Student: Which surface does this 74-residue minibinder cover on its target, an SseB protein N-terminal domain-containing protein from Micrococcaceae?

The target: MTEQQGIDDTNPLNDLEEKLATGGQPDANPVDVILSFLNSEVYIISSDTVEGVDSQVEPLVLANADGDPVLAVFSHPSRVDQQYLEAAPNVLGTQGAAIIANLGDELGMVINPGAAYGFEINPEGVANIRRDFKRADEQ

The starting binder: QYFLDFFKNLKDDEYISLLYIYSKDEEKMKKILKKLKEKIEEFLKENPDFESRIDYKREDGWPKFLIVIRKKKQ

In silico complex, binder last:
């Protein structure tokens, strides 16, 4: 019997995870993942919390395989590995569209690092999402 | 250093959900919500074109706040 550390035996918990289950395959069209992400509640983690409308929160940022910075984003709080919670114990949720709007030109993102339903978007990908799906929202 | 500002550049349809999942300490979460409500009220006094809605619930044993600040429709 093959043991899995919560990857292949984990059922999707929401629409975003259902899309990630198919969108992680080589022949998948990522548009469904992106659309679901923009419309889903997603989570970041931090040692900070929101105490007012002008609060700034420093989120957990990781280095990807190329050493580039990526914002750690989670599709559900249960996907946060315990090791991250030791350094960044506050889990903060928002709509995925707000994450895309907040990211600058320098930061990519990774959904579910080290867990089931992982997905990475480089900084150019984030910029393209912000440009292309802003026009879609106007309809 | 990278920072997120959940309320920056608010639009009429922009939504912010705020969920605290920390040690399942509901009393701590309620104190944070009370403080945040006070700051939101201060913001709304200074920015009358905006409105807010705050919901609290427990979901699967986790405290969850839903906080929305948006521009009023004109």

Tutor: It covers a largely hydrophobic patch including target Ile44, Val57 and Leu92, and the neighbouring loop around Val50, Glu51 and Val53. All structures and binding effects here are predicted, not measured. Each trial makes substitutions in the best binder so far, called the reference.

Student: The first trial is Leu4Lys. What does that leucine do?

Tutor: From the binder's N-terminal loop, it rests against target Ile44, Pro59 and Asn102 and shares a backbone hydrogen bond with Val57. The substitution is predicted to weaken binding. No reliable pose emerges, but a charge probably suits this greasy site poorly.

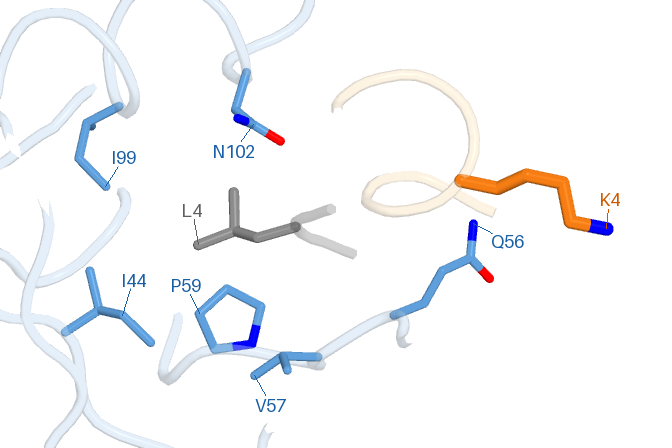
Leu4Lys laid onto the earlier pose near target Ile44, Pro59 and Asn102, with the old side chain gray, the new one orange and target residues blue. Each close-up shows one of several predicted models, with close polar atoms joined by dashes; only those that persist from model to model count as bonds in the text.

Student: What about Tyr2Asn with Ile32Leu?

Tutor: Binder Tyr2 lies against target Val61, Pro69 and Leu107, while Ile32, in the binder's second helix, grazes target Val50. The pair ranks worse, and its placement is uncertain. Losing the aromatic ring is a plausible cause, though neither substitution is isolated.

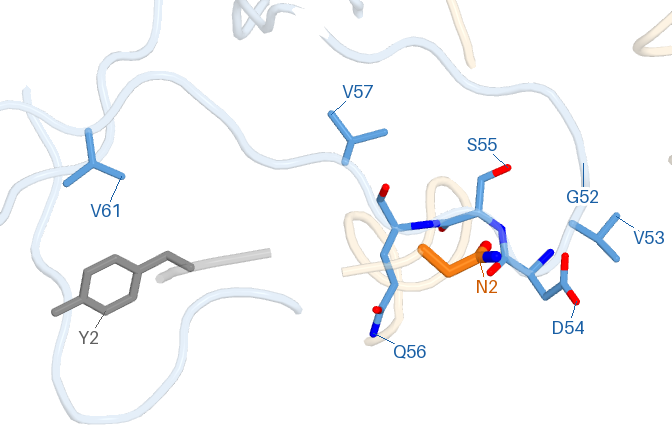
Tyr2Asn laid onto the earlier pose, with target Gln56, Val57 and Val61.

Student: And Leu19Met with Lys64Arg?

Tutor: Leu19, in the binder's first strand, brushes target Leu92 and Gly93; Lys64, in its third, forms a salt bridge with target Glu41. The combination is predicted to destabilize the complex. Both changes are conservative, and without a dependable pose the loss goes unexplained.

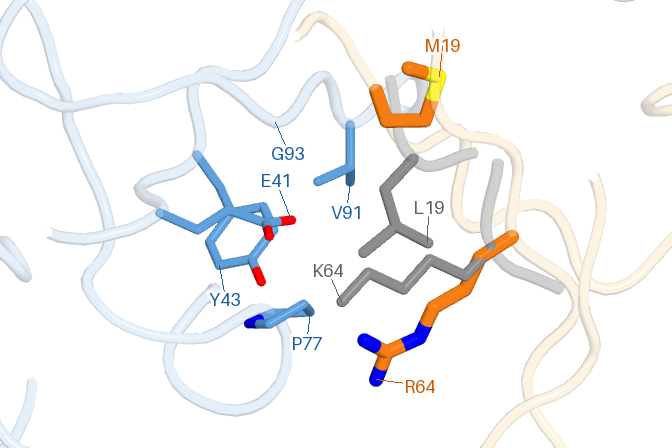
Leu19Met and Lys64Arg, with target Glu41, Tyr43 and Gly93.

Student: How do Leu4Ile, Phe7Leu and Phe43Leu fare together?

Tutor: Binder Leu4 occupies the site by target Ile44. Phe7, in the same binder loop, touches target Val50 and Val53, and the second helix's Phe43 also meets Val53. This variant ranks worse. Its contacts are unclear, but all three positions stay hydrophobic, so size or shape may matter too.

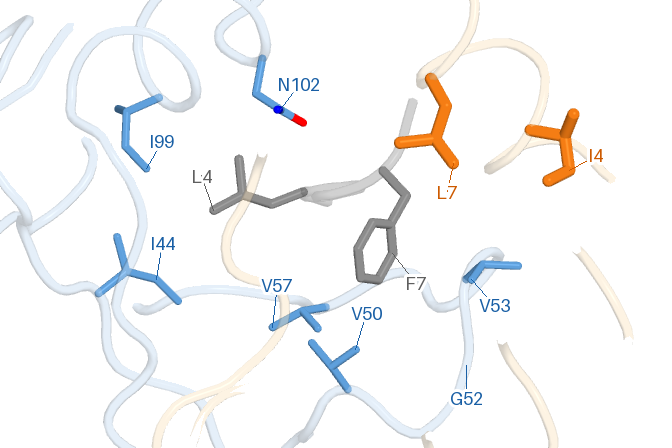
Leu4Ile and Phe7Leu laid onto the earlier pose, with target Ile44, Val50 and Val53.

Student: What if Phe43Leu accompanies Tyr22His?

Tutor: Binder Phe43 meets target Val53, while the first strand's Tyr22 only skims target Pro89. The result is inferior by the score, with no trustworthy pose. Phe43Leu is common to both setbacks but never appears alone. The starting design remains the reference.

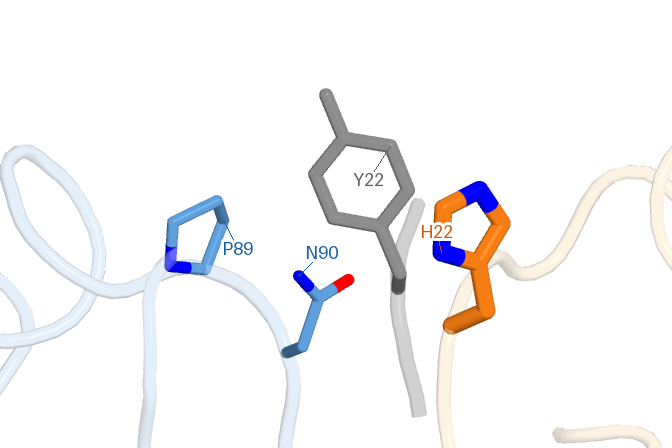
Tyr22His laid onto the earlier pose, with target Pro89 and Asn90.

Student: What does Ser23Asn do?

Tutor: Ser23, in the binder's first strand, has no consistent target contact. The substitution is predicted to strengthen binding and enters the reference. Asn23 hydrogen-bonds to target Asn90, probably because its amide reaches farther than serine's hydroxyl.

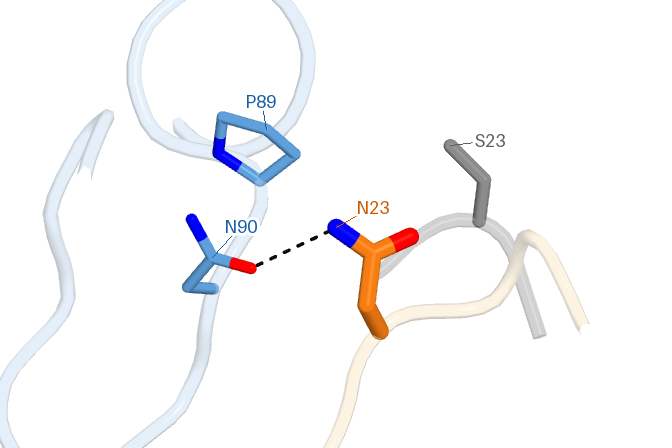
Ser23Asn near target Pro89 and Asn90, with the old binder laid onto the new pose.

Student: And Tyr20Arg, on the same strand?

Tutor: Binder Tyr20 nestles against target Tyr43, Pro77 and Val91, and its backbone pairs with that of Gly93. The variant is predicted to bind far more weakly. It cannot be placed reliably; presumably arginine, in this setting, fails to make up for the ring's packing.

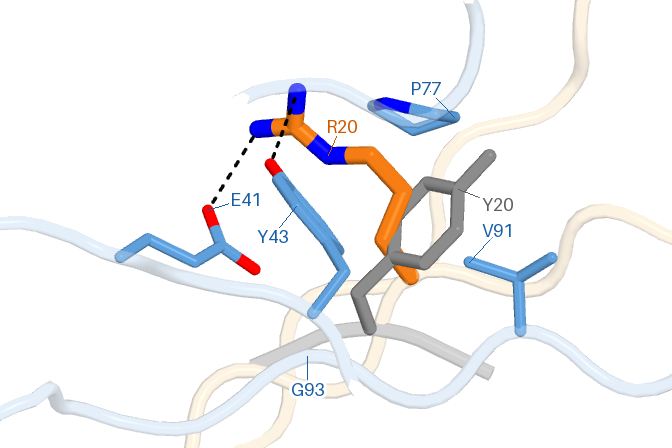
Tyr20Arg, with target Glu41, Tyr43, Pro77 and Val91.

Student: What about Leu18Trp, Tyr20Arg and Ile32Asn together?

Tutor: Binder Tyr20 has those same contacts, while Leu18 touches target Val50 and Ile32 now touches target Thr49. The trio ranks better, and all three are carried forward.

Binder Trp18 spreads over target Glu41, Thr94 and Gln95, with a backbone hydrogen bond to Thr94. Binder Arg20 keeps the bond to target Gly93 and forms a salt bridge with Glu41. Binder Asn32 hydrogen-bonds to target Thr49 and the backbone of Val50. Elsewhere, binder Leu19 and Asn23 gain contact with target Leu92 and Pro89 respectively, while binder Trp62 leaves target Pro77. Arginine's value evidently depends on one or both companions; perhaps tryptophan helps position the salt bridge.

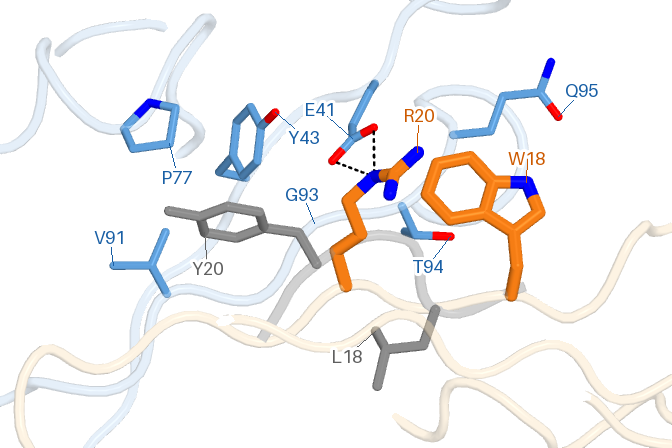
Tyr20Arg and Leu18Trp, with target Glu41, Gly93, Thr94 and Gln95.

Student: How does Arg20Tyr with Lys39Tyr compare?

Tutor: Binder Arg20 pairs with target Glu41, and the second helix's Lys39 leans on target Gly52. The variant ranks far worse and has no convincing pose. Losing the salt bridge could be responsible, as could a bulky ring crowding the target loop.

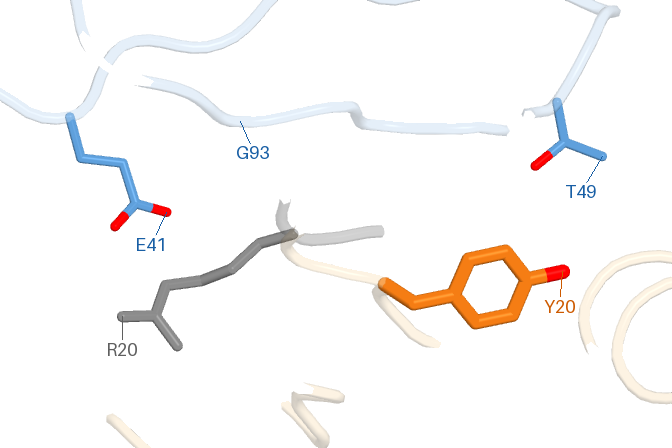
Arg20Tyr laid onto the earlier pose, with target Glu41, Thr49 and Gly93.

Student: And Lys35Arg with Pro63Gly?

Tutor: Lys35, in the binder's second helix, forms a salt bridge with target Glu51; Pro63, in its third strand, has no lasting target contact. The pair is predicted to stabilize the complex and joins the reference. Arg35 still touches target Glu51 but lacks the salt bridge, and Gly63 adds no contact. Binder Tyr22, Asn23 and Leu36 also lose some packing, so the contacts don't explain the gain.

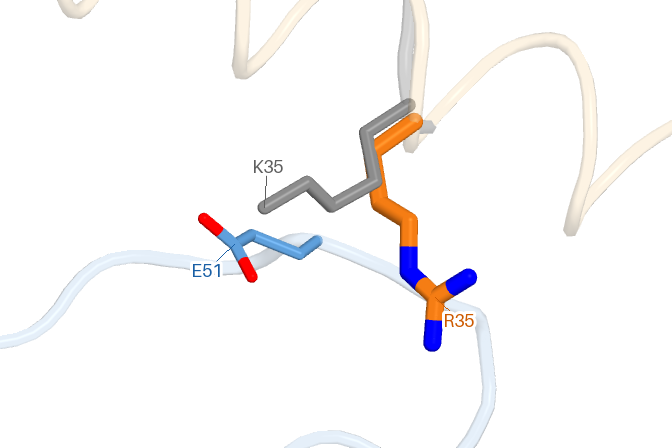
Lys35Arg beside target Glu51.

Student: What happens with Asp5Asn, Trp18Phe and Arg20Tyr?

Tutor: Asp5, in the binder's N-terminal loop, has a backbone hydrogen bond to target Asn102, while binder Trp18 and Arg20 both engage target Glu41. Binding is predicted to weaken greatly. The new arrangement is uncertain, but shrinking one partner of Glu41 and removing the other's charge is a likely cost.

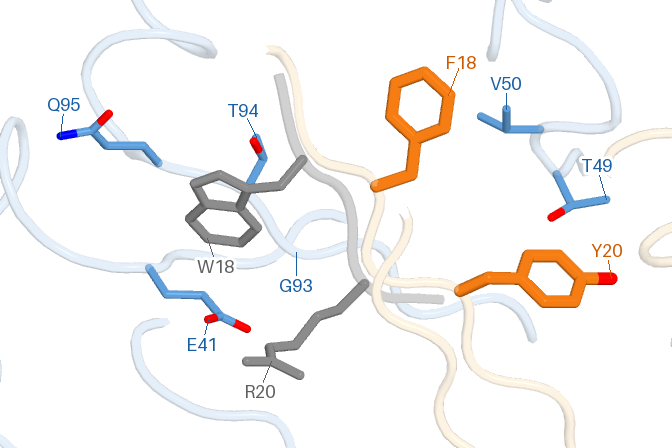
Arg20Tyr and Trp18Phe laid onto the earlier pose, with target Glu41, Thr94 and Gln95.

Student: What about Leu36Lys with Lys39Met?

Tutor: These residues of the binder's second helix contact target Glu51 and Gly52 respectively. The variant is far inferior by the score and yields no credible pose. A lysine near glutamate may look attractive, but leucine's hydrophobic bulk may help seat the helix. The change at 39 could equally contribute.

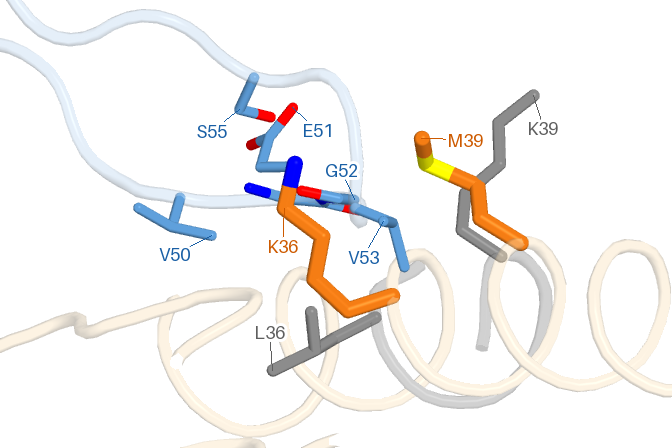
Leu36Lys and Lys39Met laid onto the earlier pose, with target Val50, Glu51 and Gly52.

Student: And Asp5Asn with Tyr22Leu?

Tutor: Binder Asp5 bonds to target Asn102. Binder Tyr22 now sits against target Pro77 and pairs backbones with Val91. This design is predicted to bind more tightly and becomes the reference. Both new residues preserve those contacts, and binder Arg20 gains packing against target Gly93. Leucine may let the strand settle closer, or removing aspartate's charge may suit this acidic target.

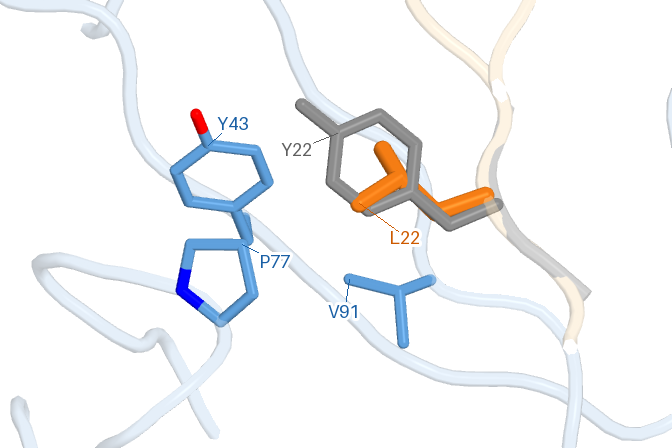
Tyr22Leu, with target Tyr43, Pro77 and Val91.

Student: Trp18Leu and Asn23Ser restore two starting residues. What follows?

Tutor: Binder Trp18 covers target Glu41, Thr94 and Gln95, and binder Asn23 bonds to target Asn90. Reverting them is predicted to destabilize the complex severely. No pose is dependable, but both shorter side chains probably give up contacts. Leu18 also accompanied Arg20 when Tyr20Arg alone fared badly, which suggests that arginine relies on tryptophan.

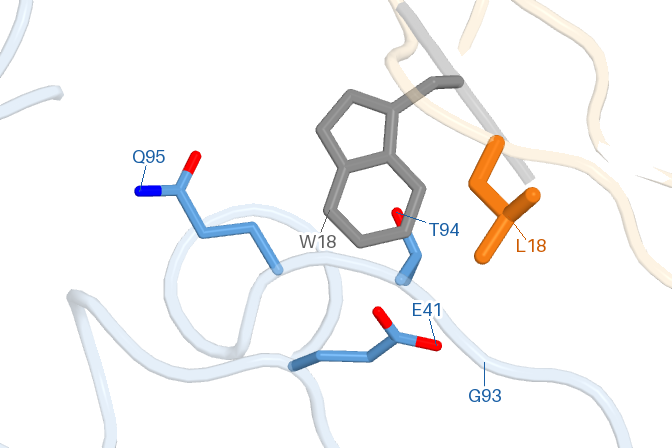
Trp18Leu laid onto the earlier pose, with target Glu41, Thr94 and Gln95.

Student: How about Ser17Ala with Phe65Ile?

Tutor: They sit in the binder's first and third strands, neither in regular contact with the target. The pair ranks better and is kept. The new residues make no stable contact either, although binder Lys8 now reaches target Asn102 and binder Arg20 loses its packing against target Gly93. An effect through the binder's own fold is possible, but the contacts leave the cause open.

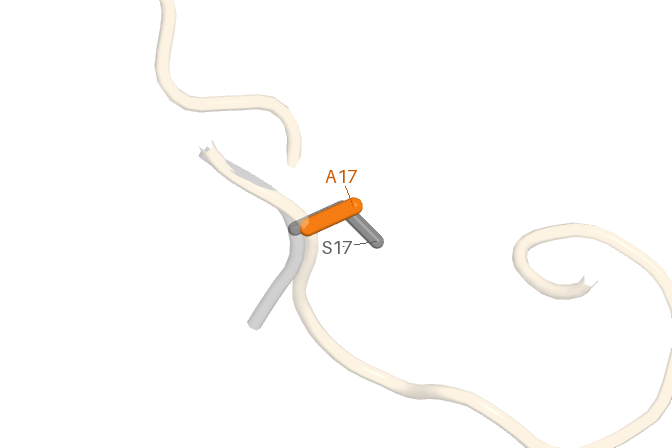
Ser17Ala, with no target residue close enough to be drawn.

Student: And Phe3His with Phe7Lys?

Tutor: In the binder's N-terminal loop, Phe3 lies along target Gln56 and Glu58, and Phe7 against target Val53. The variant is predicted to bind more weakly, so the reference stands. Both new residues keep those partners, and Lys7 adds a salt bridge to target Asp54. However, binder Phe6, Lys8 and Leu19 lose contact with target Ile44, Asn102 and Leu92 respectively. The new charge pair probably cannot repay that lost packing.

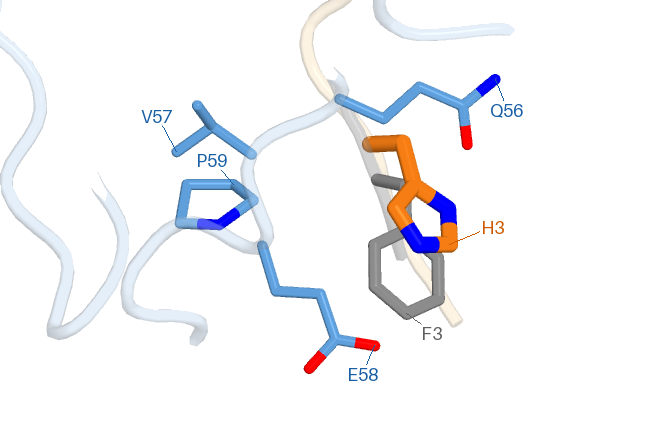
Phe3His, with target Gln56, Val57, Glu58 and Pro59.

Student: Which design is best overall?

Tutor: The one carrying Asp5Asn, Ser17Ala, Leu18Trp, Tyr20Arg, Tyr22Leu, Ser23Asn, Ile32Asn, Lys35Arg, Pro63Gly and Phe65Ile. It ranks far better than the start, and its interface is predicted with confidence.

Its sequence: QYFLNFFKNLKDDEYIAWLRILNKDEEKMKKNLKRLKEKIEEFLKENPDFESRIDYKREDGWGKILIVIRKKKQ

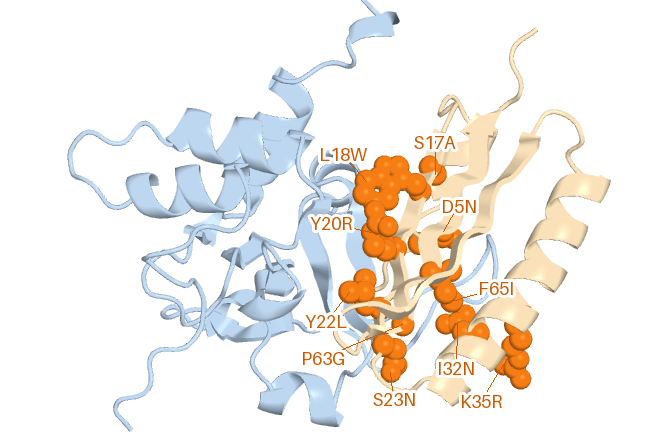
The whole final complex, target pale blue and binder pale orange, with side chains that differ from the start as orange spheres.

Student: So what does this target want from a binder?

Tutor: The predictions favor three contact regions. One is a loop of aromatic and aliphatic side chains: binder Tyr2 by target Val61, Leu4 and Phe6 around target Ile44, and Phe7 on target Val53.

Another is a strand whose backbone pairs with target Val91 and Gly93. Here they favor a large aromatic at binder position 18 together with arginine at 20, both meeting target Glu41. Aliphatic residues at 19, 21 and 22 cover target Val50, Leu92 and Pro77, and an amide at 23 reaches target Asn90, the only gain traced to a single substitution.

The third is a helix along the target loop from Thr49 to Val53, with binder Asn32 supplying hydrogen bonds and Arg35, Leu36, Lys39 and Phe43 supplying packing.

The predictions disfavor lysine at binder position 4 and Arg20 without its accompanying changes. Less certainly, since those substitutions came in groups, they also argue against replacing Leu36 or Lys39, or trading the loop's aromatic rings for smaller or polar side chains, even when a salt bridge results.